# A helical minibinder against a bacterial effector binding domain

The target, the effector binding domain of a transcription activator from Actinomycetota: MHPPELVEIDPQHAITVRGDVPPDDLAAFFGPALSTAAAAAATAGVELAGPPFGYYAEMSAETVVVEAGFPVAEAVADLGDAHPLVLPGGRAVQTVHEGSYDTLQQTYAALEAWMAERGLHPASGPWEVYLTDPGTEPDPGRWQTRVVWPVG

The starting binder, 67 residues long: SERLRAIVDEYKEELEEMVDDGASLILIFSVFKALYYHLERNGFSDEEISEANKEVFRFYKEELKRR

A model of the two together, with the target as the first chain:
């Protein structure tokens, strides 16, 4: 992973699909959810402002609330299962994970250690910005995922 | 298959250790995502991947009860 950075970020409007799923369904949720969010933006005539992301809005031992979607320049209306979301602004730690998603836990472990060493604590769940499209980049070693983790 | 079993057993061992160590939920969730993509990348069917994830989730829940 790239060296972590402590940054100040602006709030970000998005169009997302919310899932309340058990952990074993988490990965399978993203594809259909992202397709739904993209279709909603197109129907609303709203341009996507960046790559897709997944946001861990709430976490418990047996369920995760995840928001999957795309950034947009302005708030959009509800459309079917898609809805407007504002990703929080303020202080955040960020890094870029290089490689396949099956090594993401190593990046999260390193981020948590980096934050603990500096007395930084999560203010909310993190989000993952999928900078490369697996559909157009077949080599998982070339994938890049930005992790953004708000801190207090 | 023997190959599928070996991968699943590795993830179970990782989760067992993580639960014992009090790992955060984000680490736990990232392991479930890792299992999914590891199996997908190795060409297992959607049915095999779904069954493996359900098995590992049942194992994880049992480990939580022992904690």
């Amino acid at each position: 992973m790239h060296p972590p950075e402590l940054v100040e970020i602006d709030p970000q409007h998005a169009i997302t699909v919310r899932g309340d799923v058990p952990p074993d369904d988490l990965a399978a949720f993203f594809g259909p959810a992202l397709s739904t969010a993209a279709a909603a933006a197109a129907t609303a005539g709203v341009e996507l402002a960046g790559p897709p992301f997944g946001y861990y809005a709430e976490m418990s031992a047996e369920t995760v609330v995840v928001e999957a979607g795309f950034p947009v320049a302005e708030a959009v209306a509800d459309l079917g299962d898609a809805h407007p979301l504002v990703l929080p602004g303020g202080r955040a730690v960020q890094t870029v994970h290089e490689g396949s998603y099956d090594t993401l836990q190593q990046t999260y472990a390193a981020l948590e250690a980096w934050m603990a060493e500096r007395g930084l604590h999560p203010a909310s769940g993190p989000w993952e910005v999928y900078l490369t499209d697996p559909g157009t980049e077949p080599d998982p070693g070339r994938w890049q995922t930005r992790v953004v983790w708000p801190v207090g | 298959s023997e190959r599928l079993r070996a991968i699943v057993d590795e993830y179970k061992e990782e989760l067992e250790e993580m639960v014992d160590d009090g790992a955060s939920l984000i680490l736990i969730f990232s392991v479930f995502k890792a299992l999914y993509y590891h199996l997908e990348r190795n060409g297992f069917s959607d049915e095999e991947i779904s069954e493996a994830n359900k098995e590992v989730f049942r194992f994880y829940k049992e480990e939580l009860k022992r904690r």

Helix 2 of the binder lay across a mixed surface. Its first turns met a hydrophobic patch formed by target Y56, M59, V64, Y108 and W149, while farther along, binder K33 and R41 paired with target E128 and D102. Helix 3 covered target P22, P23 and D24 and reached the loop carrying A61 and E62.

All structures and binding effects described here were computed, not measured. Every mutation was in the binder, and each variant was built on the current lead, the best design up to that point.

## Along helix 2

Introduced into the starting design, F32W/R41M produced no net change in predicted binding. Tryptophan lay against target P23 and D24, as phenylalanine had. Methionine gave up the salt bridge to target D102 and met S100 and P140 instead. Either the bridge was worth little or other changes offset its loss. The starting design remained the lead.

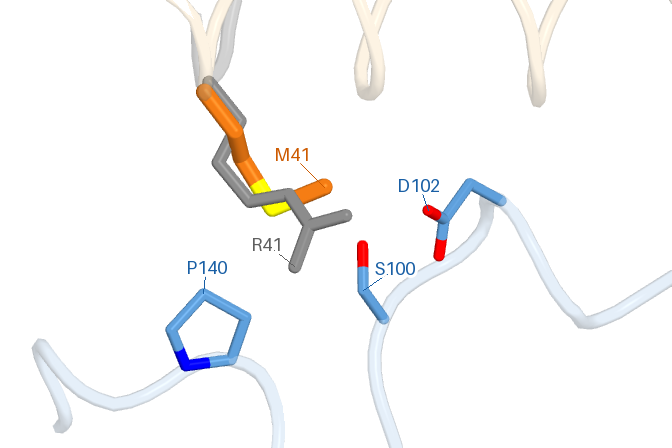
R41M near target S100, D102 and P140, with the old side chain gray, the new one orange and target residues blue. Only one of the repeated predictions is pictured each time, with dashes for its possible hydrogen bonds; the description keeps to bonds found in a majority of the models.

F29L, compared with the current lead, gave tighter predicted binding and was carried forward. Leucine kept the ring's partners, target P23, Y56, M59 and V64, although a few contacts elsewhere disappeared, including binder Y60's hydrogen bond to the target A61 backbone. The contacts do not explain the gain, but a smaller, more flexible hydrophobe may have fitted this patch more easily.

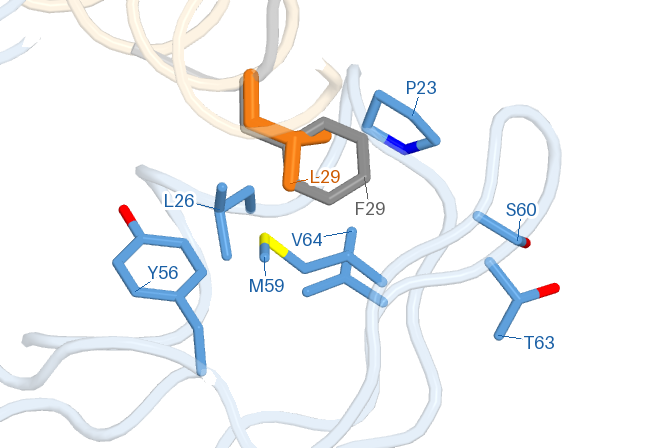
F29L among target P23, Y56, M59 and V64.

With L25Q/L27I/F32S in place, the binder was predicted to underperform the lead. Glutamine and serine formed hydrogen bonds to the target backbone at A61 and P23, respectively, while isoleucine lost target E112. Binder L29 and K33 both parted from target Y56. The new bonds perhaps failed to repay the lost hydrophobic surface, though no single mutation can be blamed.

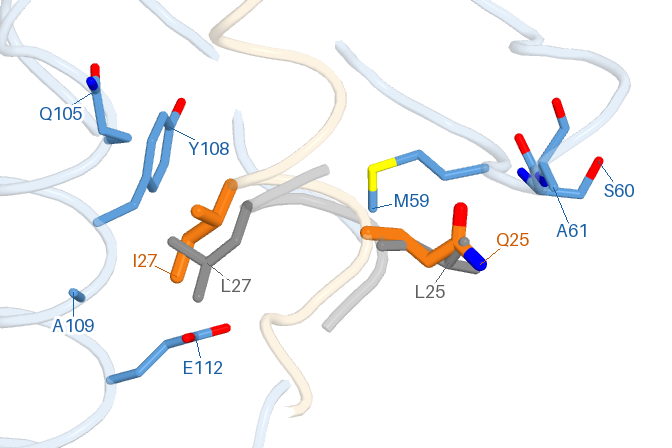
L27I and L25Q beside target M59, S60, A61, Y108, A109 and E112.

After K33Y, the model showed a large loss in affinity. In the lead, this lysine made a salt bridge with target E128 and a hydrogen bond to Y56. Tyrosine made neither, settling against target A27, F30 and L104. The site seems to need a long side chain that runs past hydrophobic residues and delivers a positive charge at its tip.

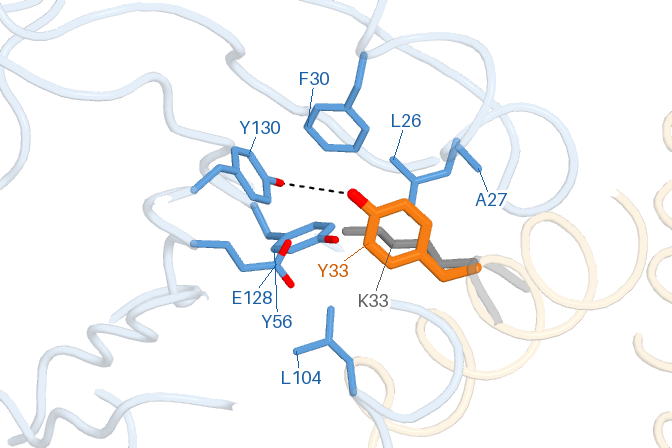
K33Y amid target A27, F30, Y56, L104 and E128.

Introduced alone, F32Y produced a large loss in predicted binding. The ring still touched target P23, but binder L29 and K33 lost their hold on target Y56. Size is an unlikely cause, since tryptophan had been accommodated earlier. The hydroxyl may have been poorly placed and shifted the helix, although the contacts do not establish that.

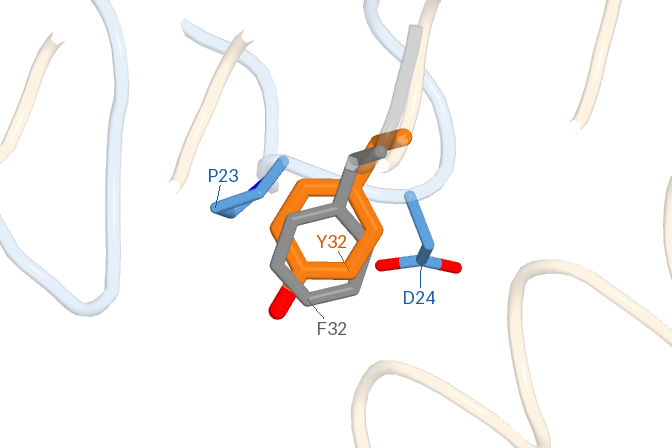
F32Y next to target P23 and D24.

H38V gave computed binding about equivalent to the lead's. Histidine had only grazed target D102, and valine sat more firmly against it. A hydrocarbon offers a carboxylate little, which may be why the closer contact brought nothing. The mutation was not kept.

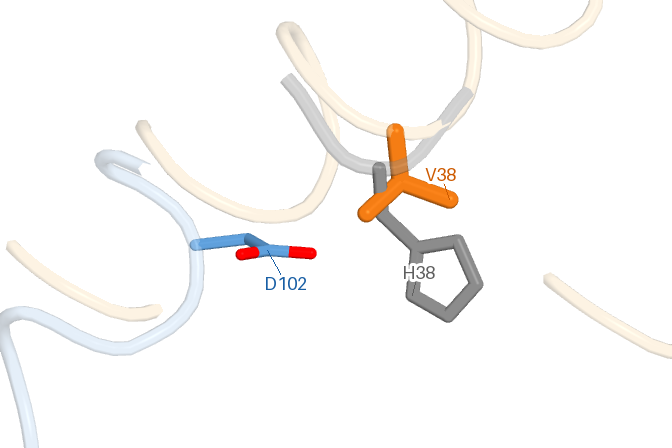
H38V beside target D102.

## The flanks of helix 2 and the face of helix 3

With S24Y/N53L in place, the binder was predicted to fall far short of the lead. Serine, in the loop before helix 2, had donated a hydrogen bond to target E112, whereas tyrosine merely leaned on it. On helix 3, leucine replaced an amide against target D24. Both mutations put greasier groups beside acids, a plausible cost, but their shares cannot be separated.

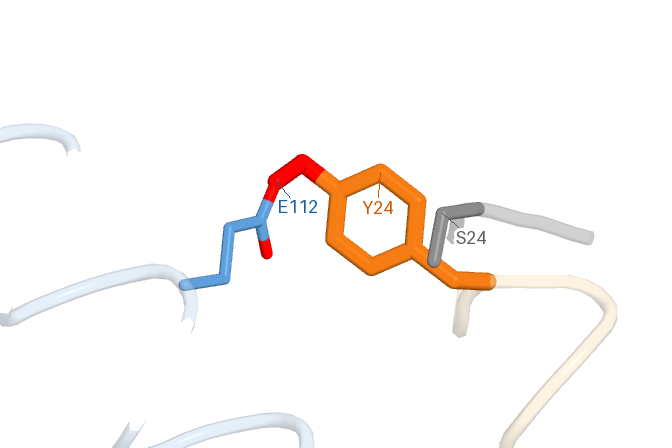
S24Y beside target E112.

After F32H/A34L/F57P, predicted affinity dropped sharply, and the binder could not be placed reliably on the target. The original phenylalanines had covered target P23 and its neighbors, and the alanine had sat against target D102. Proline could have disrupted helix 3, but histidine's polarity or leucine's bulk may also have contributed.

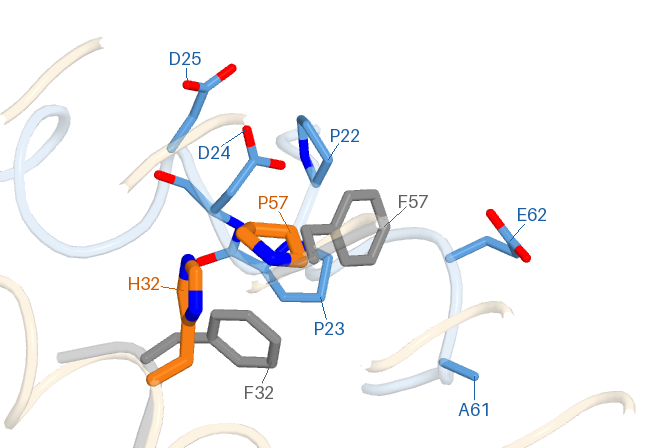
F57P and F32H near target P22, P23 and D24, with the variant laid onto the earlier design's pose.

Introduced into the lead, S30Y/K54Y produced a loss in predicted binding. The serine on helix 2 had touched only target Q105. Tyrosine added L104, Y108 and a hydrogen bond to E128, yet binder L29 lost target Y56. Position 54 on helix 3 only brushed target D24 either way. The ring at 30 may have gained its contacts by displacing neighbors, though it was not tested alone.

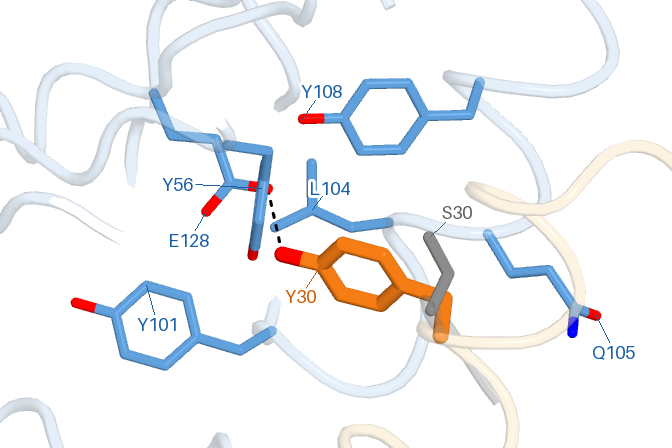
S30Y among target Y56, L104, Q105, Y108 and E128.

L25I, compared with the lead, gave equivalent predicted binding and was not adopted here. At the start of helix 2, isoleucine rested on target M59 and S60 just as leucine had, while binder L27 slipped off target E112. This spot appeared indifferent to where the side chain branched.

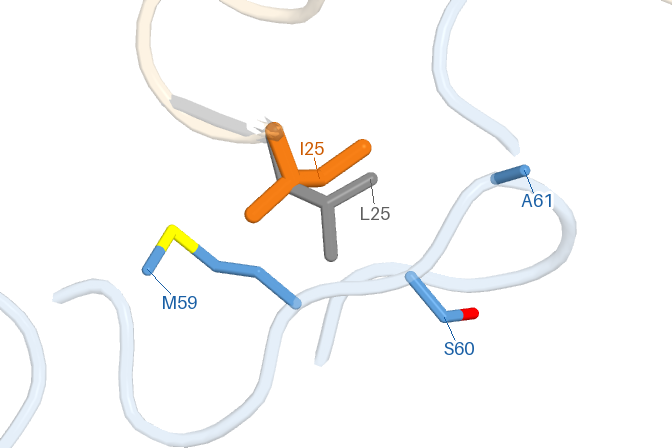
L25I against target M59, S60 and A61.

With L29F/Y37E in place, the binder was expected to underperform the lead by a wide margin. Restoring phenylalanine undid the earlier favorable mutation. Glutamate, late in helix 2, found hydrogen bonds to the target backbone at Y101 and D102, but it abandoned tyrosine's contact with target A27 and brought a negative charge close to D102. Repulsion may have compounded the reversion, and binder K33 also lost its bond to target Y56.

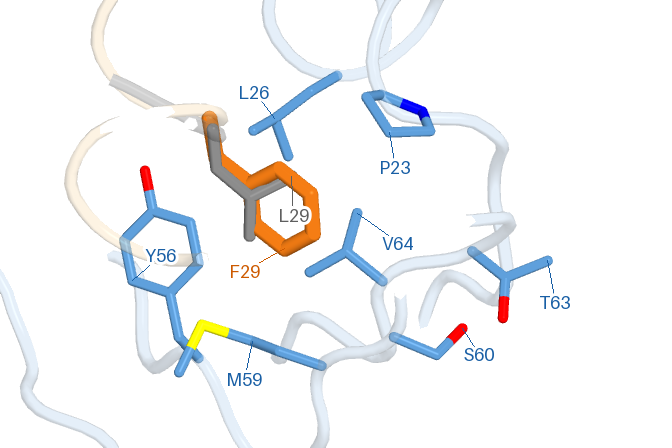
L29F among target P23, Y56, M59 and V64.

After N53Q/F57Y, the binder showed a gain in predicted affinity and became the current lead. Glutamine kept an amide against target D24. Tyrosine preserved the ring's contacts with target P22, P23 and D24 and added a hydrogen bond to the A61 backbone. Adding a bond without surrendering packing is an attractive explanation, but neither helix 3 mutation was tested separately.

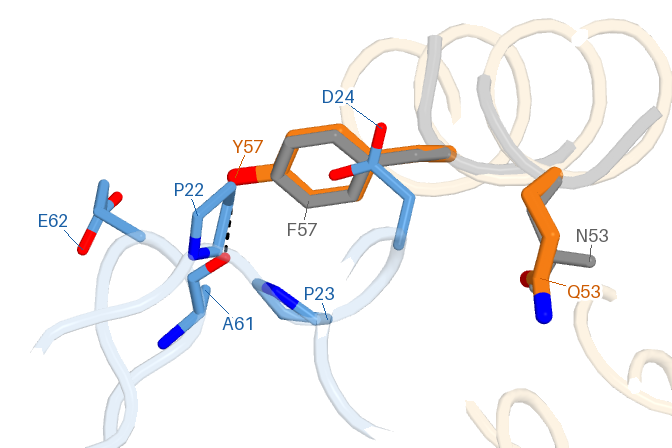
F57Y and N53Q near target P22, P23, D24 and A61.

## Helix 1, the proline patch and the central groove

Introduced into this lead, E14L/F32N/Y57N produced a large loss in predicted binding, leaving no dependable model of the complex. The helix 1 glutamate had scarcely reached target Q105, whereas both rings had lain on target P23. Aromatic faces suit proline well, and small amides would probably leave it poorly covered, although the three effects remain entangled.

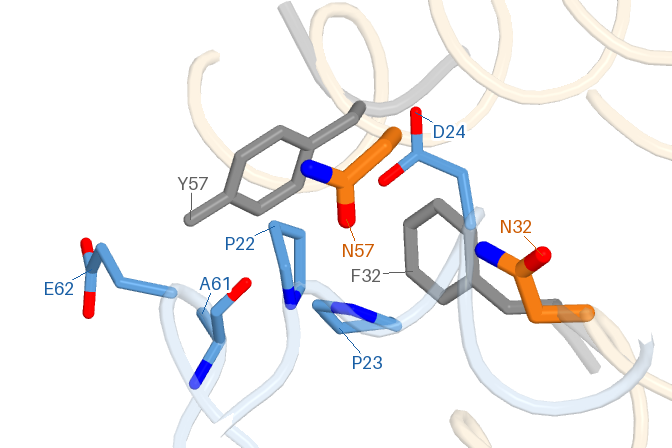
Y57N and F32N near target P22, P23, D24 and A61.

Y11F/L25F/A34T gave much looser computed binding than the lead. Position 11 on helix 1 lost its faint contact with target D102, while threonine stayed against that residue. Phenylalanine at 25 left target M59 for S60 and A61, and binder L29 again lost target Y56. The ring may have been too large for leucine's place, or branched threonine may have strained helix 2.

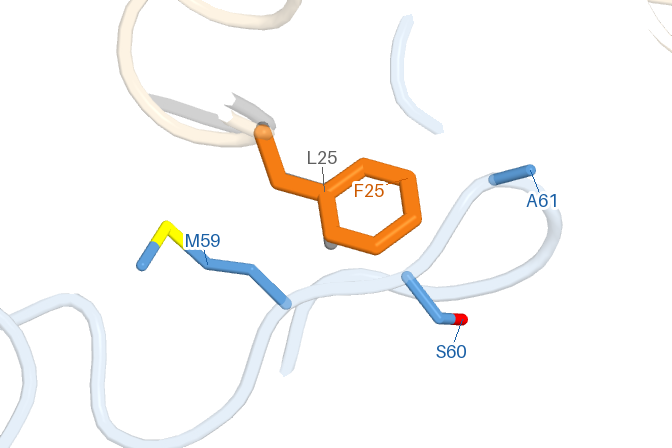
L25F beside target M59, S60 and A61.

With F32Y/Y60R in place, the binder was predicted to do far worse than the lead, and its position on the target became uncertain. The replaced rings had touched target P23 and, from helix 3, target A61. Since F32Y alone had already been very costly in the model, this variant said little about arginine at 60.

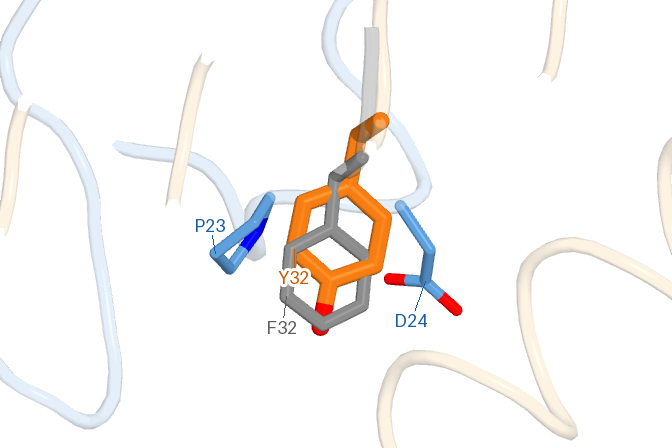
F32Y near target P23 and D24.

After S30M/A34H/Y57V, the binder showed a loss in predicted affinity. Methionine extended beyond serine's partners, target Q105 and Y108, to Y56, L104 and E128, and histidine remained against target D102. Valine, however, gave up target P22 and the hydrogen bond to A61, while binder L29 lost target Y56. Filling one region apparently did not make up for loosening others.

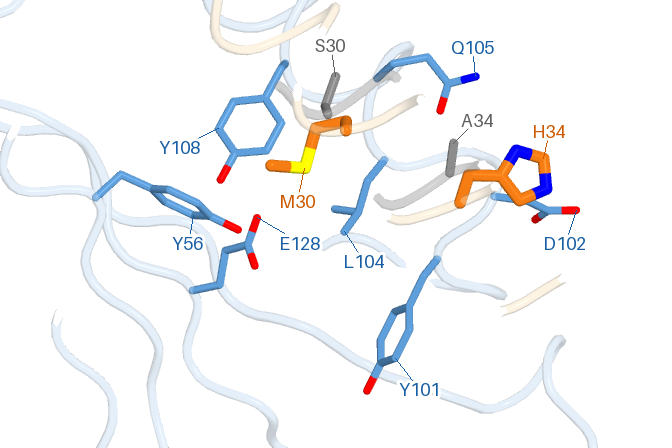
S30M and A34H among target Y56, D102, L104, Q105, Y108 and E128.

Introduced into the lead, E16R produced no net change in predicted binding and was left out. Neither side chain at this helix 1 position engaged the target consistently, so the charge reversal presumably had little to act on.

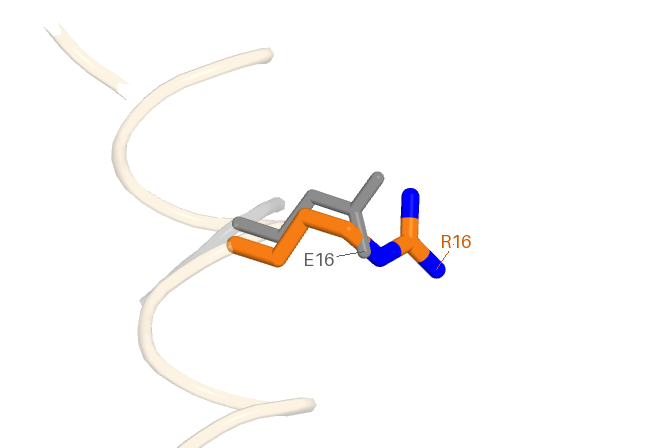
E16R, with no target residue close enough to be drawn.

F32V/Y36F, compared with the lead, gave looser predicted binding. Phenylalanine at 36 kept tyrosine's contacts with target A27 and A28, but valine hardly reached target P23, and binder Y57 lost target P22. Thinner coverage of the prolines is a likely reason, though the missing hydroxyl at 36 could also have mattered.

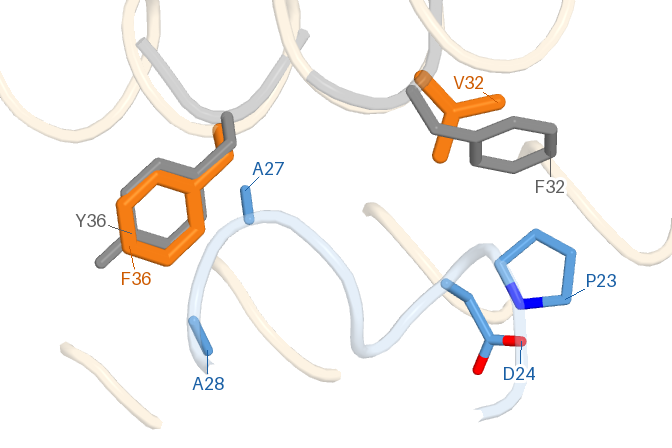
Y36F and F32V beside target P23, D24, A27 and A28.

With L25I/S30Q/E51K in place, the binder was predicted to outbind the lead, and all three mutations were kept. Glutamine retained target Q105 and Y108, reached L104 and formed a hydrogen bond to Y56, without costing binder L29 its contact there. Isoleucine stayed on target M59 and S60, and position 51 on helix 3 had no lasting target contact before or after. Because L25I had been neutral earlier, glutamine is the likeliest contributor, but it was not isolated, and the charge reversal could have acted at a distance.

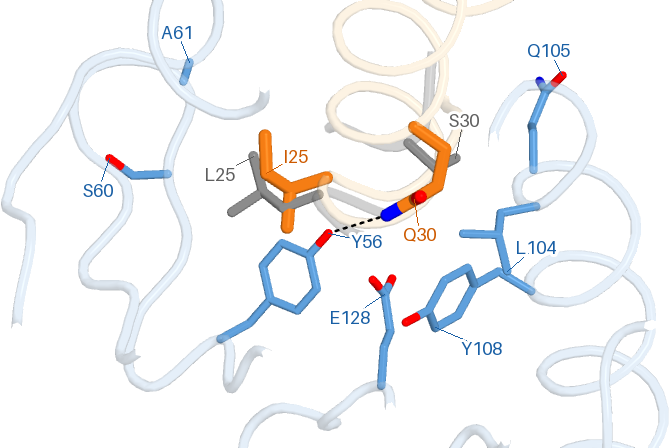
S30Q and L25I near target Y56, S60, L104, Q105 and Y108.

## The assembled interface

The best design combined L25I/F29L/S30Q/E51K/N53Q/F57Y. It was predicted to bind far better than the start, with a confidently modelled interface.

Its sequence: SERLRAIVDEYKEELEEMVDDGASIILILQVFKALYYHLERNGFSDEEISKAQKEVYRFYKEELKRR

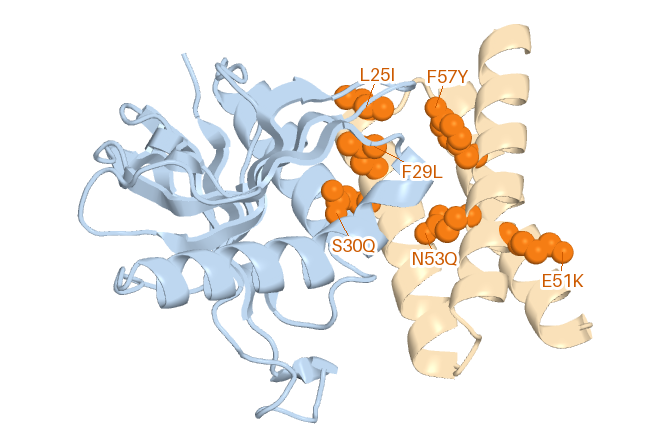
The whole final complex, with the target pale blue, the binder pale orange and side chains that differ from the start as orange spheres.

The predictions favor an aliphatic start to binder helix 2: leucine or isoleucine at 25 against target M59, and leucine rather than phenylalanine at 29 against target P23, Y56 and V64. Binder I26, which was never varied, sat among target Y56, Y108 and W149. Beside these, the predictions favor lysine at 33 reaching target E128 and Y56, and glutamine at 30 also bonding to Y56. Variants with tyrosine or methionine at 30 made broad contacts yet fared worse.

Over the target's prolines, the predictions favor rings: phenylalanine at binder position 32, with tryptophan apparently tolerated, and tyrosine at 57, whose hydroxyl can reach the target A61 backbone. Beside target E112 and D24, the best design had polar residues, serine at 24 and glutamine at 53.

The clearest things to avoid were tyrosine at binder positions 32 and 33, each very costly by itself in the model. Evidence from combined mutations also argues against small or polar residues at 32, removing the ring at 57, a ring at 25, and an acid at 37 near target D102.